Q: What is the target, and where is the binder meant to sit?

A: It is a DUF3052 domain-containing protein. The site is mostly helical, with adjoining loop and strand residues, and the binder is a nanobody.

Q: Here is the target sequence: MVDSPLIKKLCIKSGQRMIIINPPVGYMDLLGALPEGVELATELEGTFDFIHLFVQTISELENFAPKVISALKYDGMLWIAYPKRTSKVKTDIYRDVGWDVIENAGLRGVSQIAINDVWSALRFRPAERVGK

And here is the starting nanobody: QVQLVESGGGLVQPGGSLRLSCAASGRYFKVYMMNWVRQPPGKGLEWVSGIGWDSSKTTYADSVEGRFTIIRDNDKKMVYLQMTSLKTEDTAVYYCARTKLHARRLEYEGQGTQVTVSS

Co-folded model of the target and the binder:
Amino acid sequence: MVDSPLIKKLCIKSGQRMIIINPPVGYMDLLGALPEGVELATELEGTFDFIHLFVQTISELENFAPKVISALKYDGMLWIAYPKRTSKVKTDIYRDVGWDVIENAGLRGVSQIAINDVWSALRFRPAERVGK
Amino acid sequence: QVQLVESGGGLVQPGGSLRLSCAASGRYFKVYMMNWVRQPPGKGLEWVSGIGWDSSKTTYADSVEGRFTIIRDNDKKMVYLQMTSLKTEDTAVYYCARTKLHARRLEYEGQGTQVTVSS
């Protein structure tokens, strides 16, 4: 079976332990079948290879950041999705605005993708790993 | 700039107890792991204890495990070190230190607080 375009864009790999937090309605259909061996958790417990977080506001981001980041393995895959400027969803997060809490946790945004017409996602890595 | 202000040190007899405090300033206290490190007279810094953002993970150096307890209060931006069964080798300047959740380097040590354990 061929991975969906979104699976490839997000770099979801077989065998990963992952969690998706606050996805919009229909997101799992959009994402499609996960690669073989992926464990999709329902609770934010233990350590994850891959975390995919959806937030609409800086306040939500600040609330989730400590627990999400501390559950991620070092240099694990972190995607944080936020509404596009062109969507009708009200947000105070933009590509260059609202990320202070993540940056203070030691992470830096390294790439961005479009999920769909409503959502963009920004990938984060440890600042010390950027450029390696 | 970020300040970590240590207090609660003093002179105590062997077997005694002390509680050290660390007041943190700055935003996003929760995205830091917090640590105590100490510098014995004439020696380099040694790590003592660490605590994760929600206190669910605590770690201790072998030399202090069972005698020291690290505590954090995120609402007050405070870290404590409850020390019991103190020994003369615990004599040191104690520093509060922090590490960003996804970094490996200690940041922003304060002035420290002197703990002296002697008869």

How are its mutants judged?

A: Every outcome comes from scoring the interface of a predicted structure, so neither structures nor outcomes are measured. Each mutant is made from the current lead and compared with it, beginning with the starting nanobody. Numbering is sequential along each chain and follows no antibody scheme.

Q: What does W53->Y do in the binder's CDR2 loop?

A: Predicted affinity decreases. The tryptophan rests against target P66 and K67 and hydrogen-bonds to S70, all on a helix. Tyrosine is also aromatic, but this mutant cannot be placed reliably, which suggests that the indole's size or geometry matters.

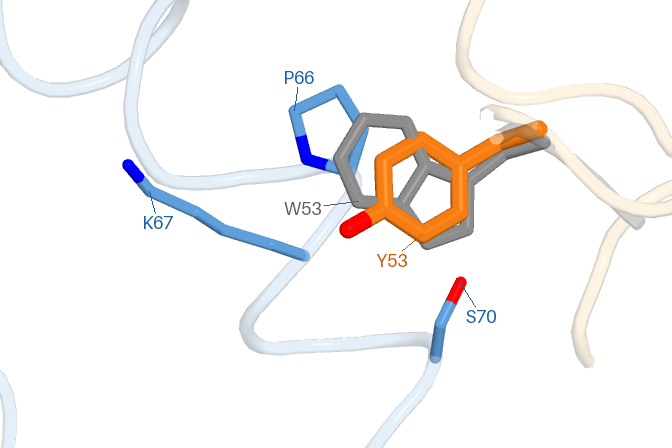
W53->Y beside target P66, K67 and S70, with the old side chain gray, the new one orange and target residues blue. Here and below, any dashes link polar atoms that lie close in one sampled model; some don't hold up in repeat predictions, and the text doesn't count them.

Q: And R104->N, in CDR3?

A: It is expected to be a weaker binder. Binder R104 lies against Y74 in a target loop. The shorter, neutral asparagine may not reach that ring, though the modelled complex is too uncertain to show this.

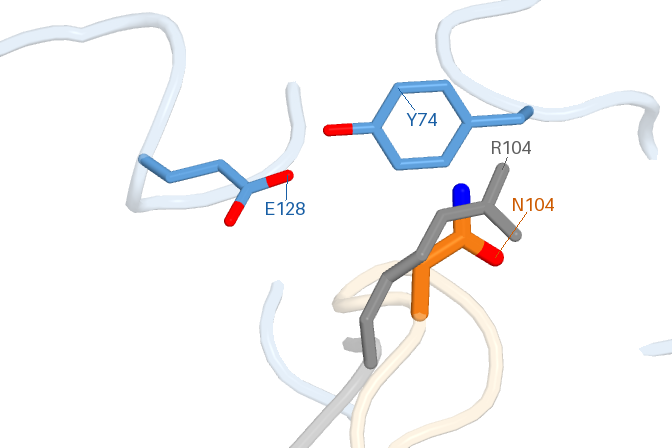
R104->N with target Y74 and E128.

Q: How does V31->A fare in CDR1?

A: It is inferior by the score. The valine fits against target P66, N104 and A105, whereas alanine yields no dependable binding mode. Removing the branched side chain probably leaves that space underfilled.

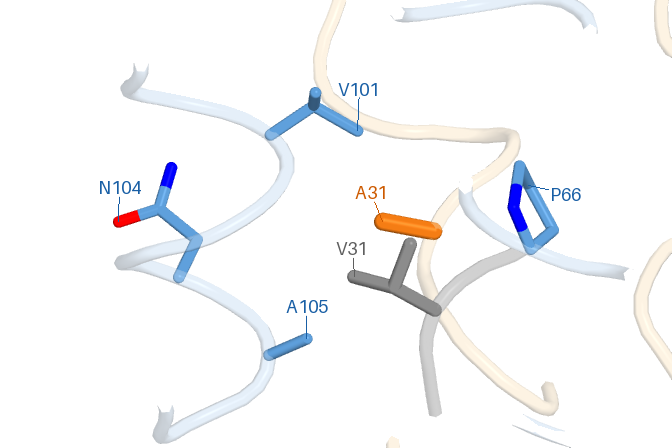
V31->A among target P66, V101, N104 and A105.

Q: What about W53->Q?

A: Predicted affinity falls, and the binder's placement becomes unclear. Glutamine could in principle hydrogen-bond to target S70, but it has no broad ring to cover P66 and K67, so a donor alone seems insufficient.

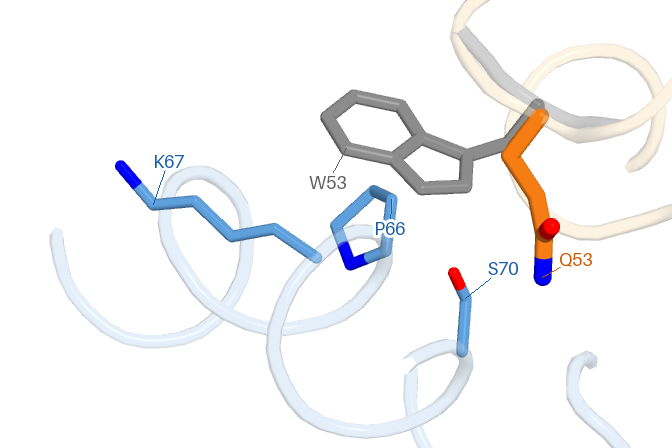
W53->Q, laid onto the earlier design's pose, with target P66, K67 and S70.

Q: What happens with V31->E?

A: This mutant is expected to be a weaker binder, and its pose is unresolved. Glutamate brings length and charge where valine meets target P66 and A105. Partly burying a carboxylate is costly, and the target's acidic E62 might also repel it.

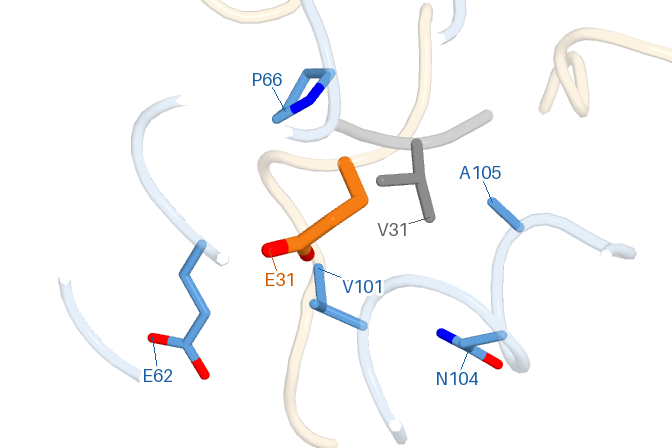
V31->E with target E62, P66, V101, N104 and A105.

Q: Next door in CDR1, what does K30->S do?

A: By the score it is inferior, so the starting nanobody remains the current lead. The lysine leans on target P66, presumably through its hydrocarbon stretch. Serine may be too short for that, although there is no trustworthy structure to check.

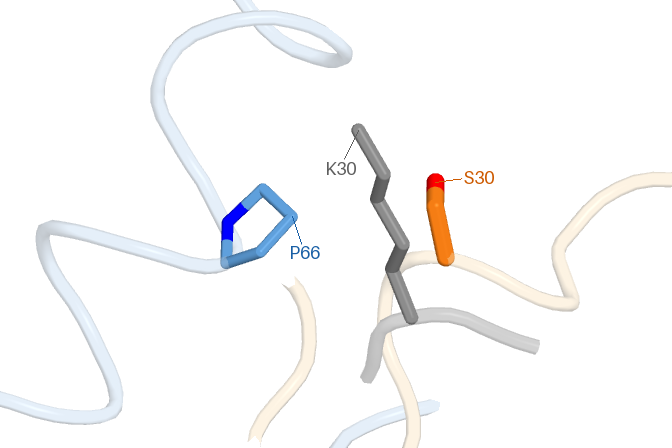
K30->S beside target P66.

Q: And K30->Y?

A: Predicted affinity increases, and this mutant becomes the current lead. Tyrosine keeps the contact with target P66 and adds a hydrogen bond to the backbone of E62. A ring against proline, anchored by its hydroxyl, plausibly explains the gain. Binder H102 also adjusts, trading hydrogen bonds to the target backbone at I69 and L72 for one at D75, and picking up contact with P126.

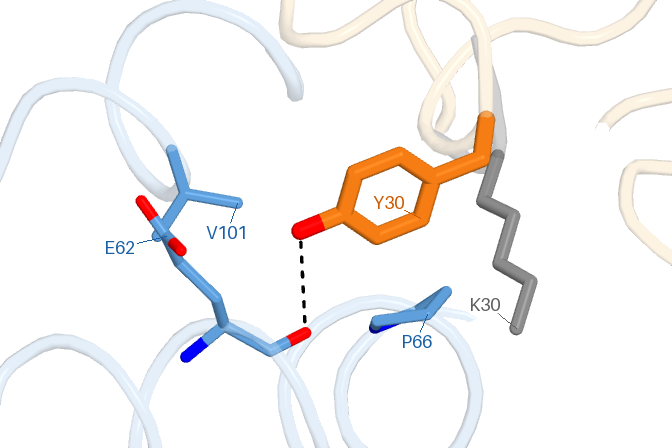
K30->Y with target E62, P66 and V101.

Q: With Y30 carried forward, what does R104->Y give?

A: It is expected to be a much weaker binder. One might imagine tyrosine stacking on target Y74 in arginine's place, but no convincing complex emerges. Since asparagine also loses ground, arginine's reach or positive charge may be what counts.

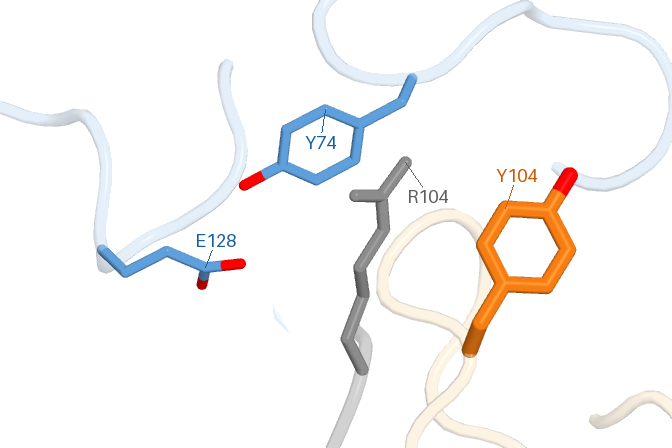
R104->Y with target Y74 and E128.

Q: How about R27->S, in CDR1?

A: Predicted affinity decreases. The arginine forms a salt bridge with target E62, while serine makes no lasting contact. Binder Y28 also loses touch with target N104, and binder V31 with target N104 and A105, although binder H102 regains its bond to the I69 backbone. The salt bridge may therefore help seat the whole of CDR1.

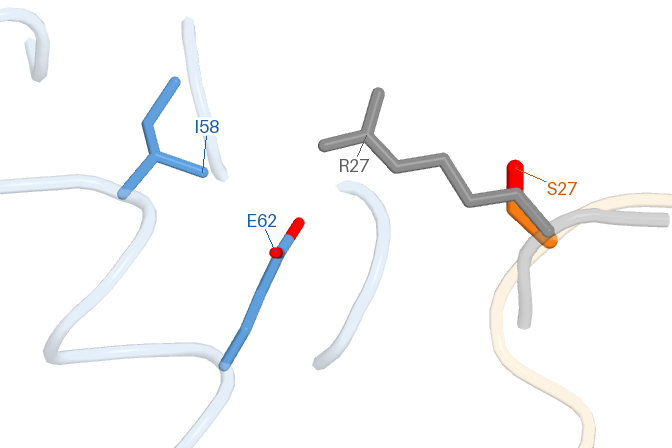
R27->S with target I58 and E62.

Q: What does H102->R do in CDR3?

A: It is far inferior by the score. The histidine nestles among target I69, L72, Y74, L107 and P126, hydrogen-bonds to the D75 backbone, and pairs its own backbone with that of A105. The mutant has no reliable pose. A long, charged arginine probably fits poorly where a compact ring meets largely nonpolar neighbours.

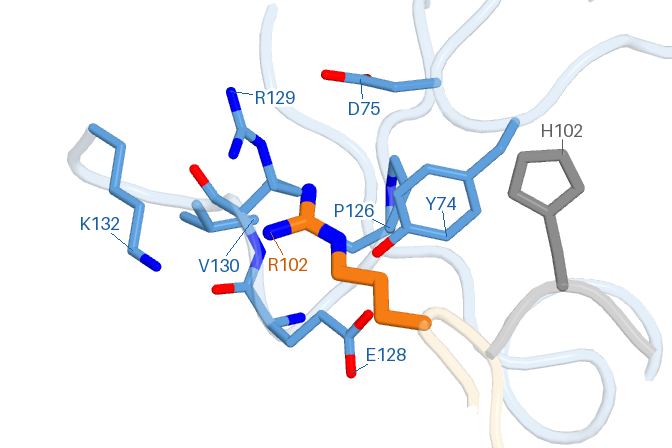
H102->R, laid onto the earlier design's pose, with target residues including Y74, D75, P126 and E128.

Q: And Y32->L, in CDR1?

A: Predicted affinity drops sharply. In the current lead, Y32 both touches and hydrogen-bonds to target N104. Leucine's side chain offers that amide neither a polar partner nor a flat ring, which may be why the prediction fails to settle on a placement.

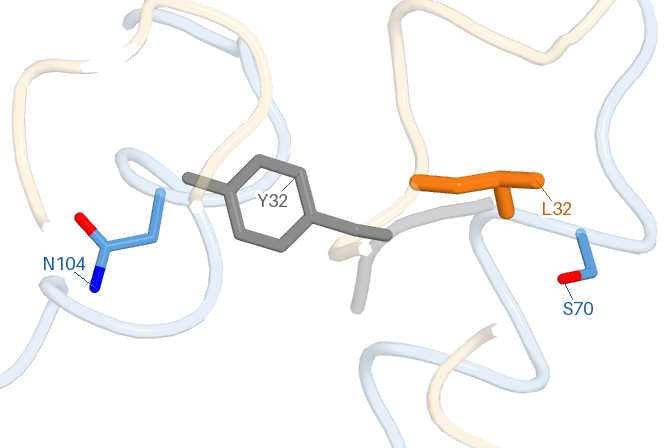
Y32->L with target S70 and N104.

Q: What about Y28->W, in the same loop?

A: A much weaker binder is expected. Y28 hydrogen-bonds to target E62 and sits among target E62, D100, V101 and N104. Tryptophan lacks the hydroxyl and may be too wide for that space, but its uncertain pose leaves the cause open.

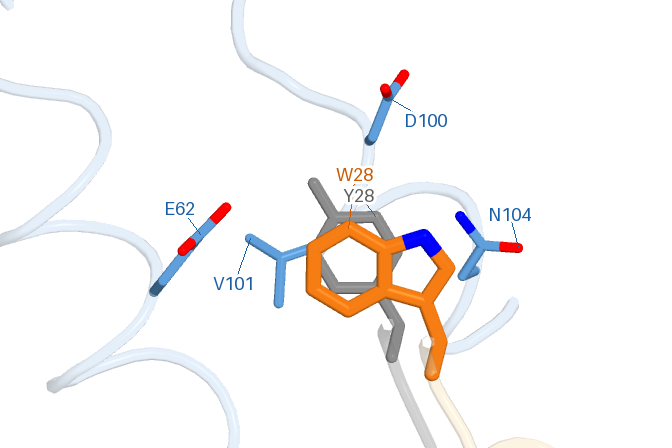
Y28->W among target E62, D100, V101 and N104.

Q: How does L101->Y fare in CDR3?

A: Predicted affinity increases greatly, making this the current lead. Leucine contacts target P66 and I69 and shares a backbone hydrogen bond with A105. Tyrosine instead lies against I69 and S70. Binder H102 recovers its bond to the I69 backbone but stops packing against I69 and Y74, and binder V31 loses target A105. The larger ring may suit the helix surface better, but the contacts alone do not explain so large a gain.

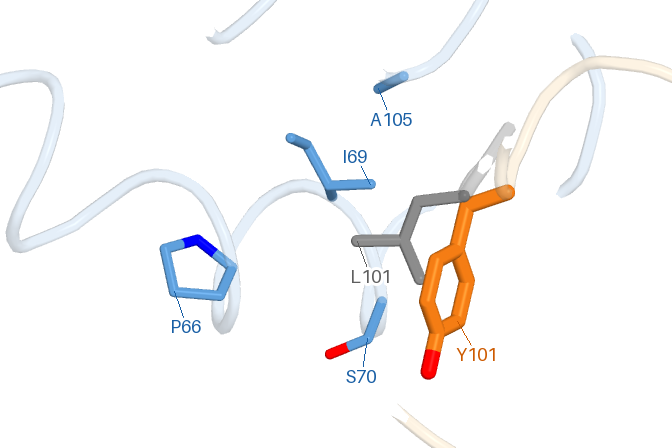
L101->Y with target P66, I69, S70 and A105.

Q: The current lead now carries K30->Y + L101->Y. What does the reversal Y30->K do?

A: It is inferior by the score, so Y30 stays. Lysine still reaches target P66 but lacks the hydrogen bond to the E62 backbone. That supports the idea that this bond contributes whether binder position 101 holds leucine or tyrosine.

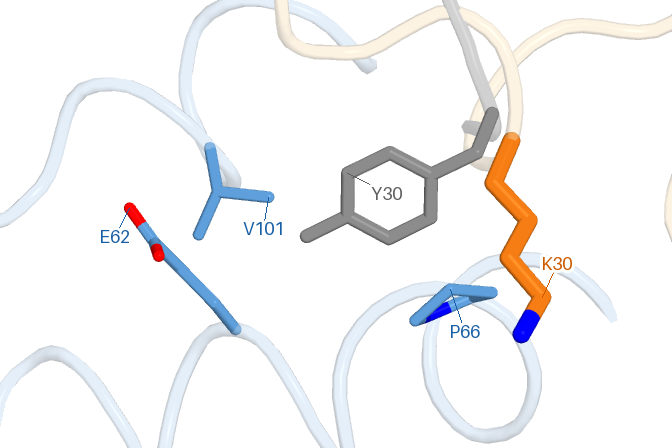
Y30->K with target E62, P66 and V101.

Q: And W53->Y on this background?

A: There is a large decrease in predicted affinity. This time the tyrosine can be placed, touching target P66, K67 and S70, but tryptophan's hydrogen bond to S70 is gone. Covering the same residues apparently cannot replace a well-positioned indole donor.

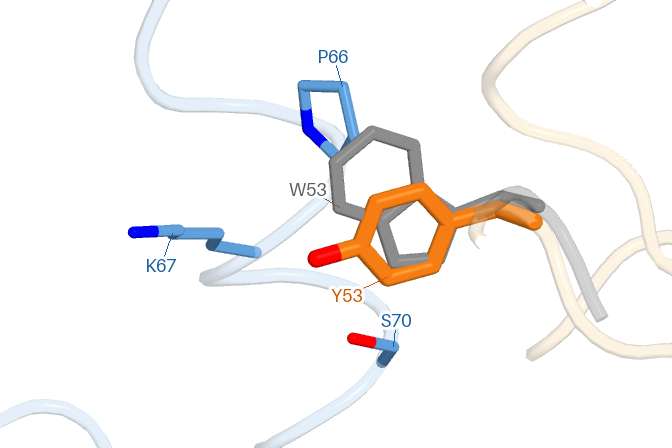
W53->Y with target P66, K67 and S70.

Q: What does K100->P do in CDR3?

A: It is expected to be a stronger binder and becomes the current lead. The lysine contacts target N104, A105 and G106, but its positive charge is close to that of target R108. Proline touches only A105. Relief from repulsion may outweigh the lost packing, and proline may also stiffen the loop; this substitution cannot separate those effects.

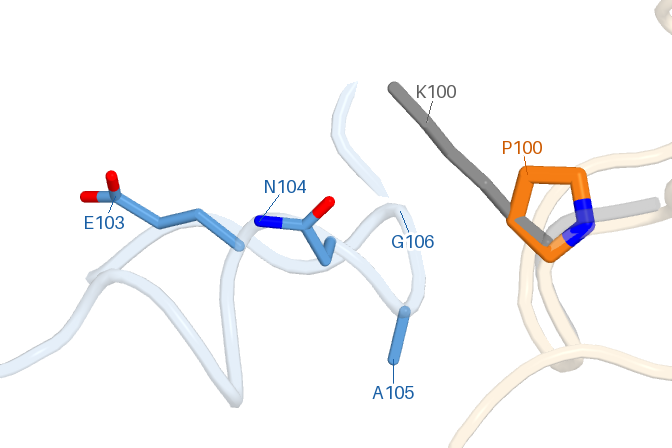
K100->P with target E103, N104, A105 and G106.

Q: With P100 in place, how does W53->Y compare?

A: It is inferior by the score, and W53 stays. Tyrosine again meets target P66, K67 and S70 without the hydrogen bond. Binder R104 gains contact with target E128, but that does not appear to compensate.

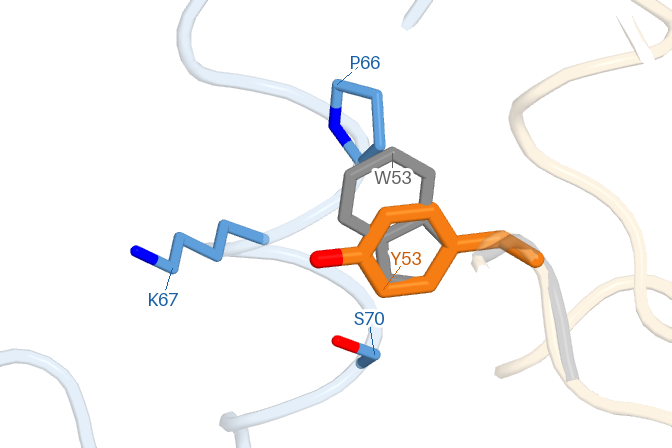
W53->Y beside target P66, K67 and S70.

Q: Which design is best overall?

A: The one carrying K30->Y + K100->P + L101->Y, which is expected to be a far stronger binder than the start and has a confidently predicted interface. Its sequence is: QVQLVESGGGLVQPGGSLRLSCAASGRYFYVYMMNWVRQPPGKGLEWVSGIGWDSSKTTYADSVEGRFTIIRDNDKKMVYLQMTSLKTEDTAVYYCARTPYHARRLEYEGQGTQVTVSS

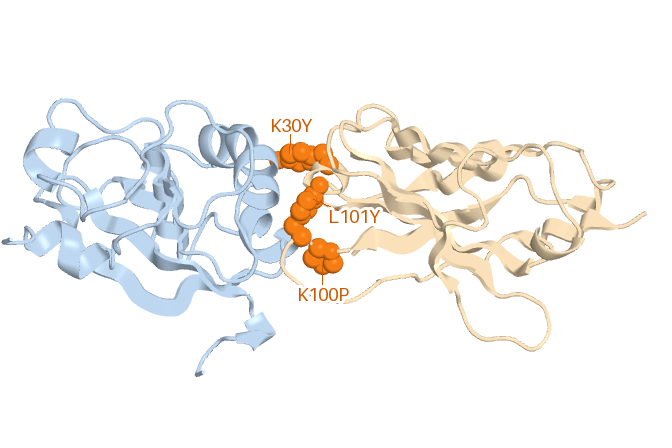
The whole final complex, with the target pale blue, the binder pale orange and side chains that differ from the start as orange spheres.

Q: So what does this target want from a binder?

A: The predictions favor aromatic side chains along the helical surface from target E62 to S70, supported by specific polar contacts. In CDR1, they favor R27 for a salt bridge to target E62, Y28 and Y30 for hydrogen bonds to its side chain and backbone respectively, a compact V31 against target P66, and Y32 bonding to target N104. In CDR2, they favor W53, which covers target P66 and K67 while bonding to S70.

In CDR3, they favor a neutral proline at 100, tyrosine at 101 against target I69 and S70, histidine at 102 beside target L72 and L107, and arginine at 104 against target Y74.

They argue against shortening binder residues 27, 30, 31 or 104, and against glutamate at 31, lysine at 100 or arginine at 102. Nor will just any ring do: tryptophan at 28 and tyrosine at 53 or 104 all lower predicted affinity, so shape and hydrogen-bond geometry appear to need matching position by position.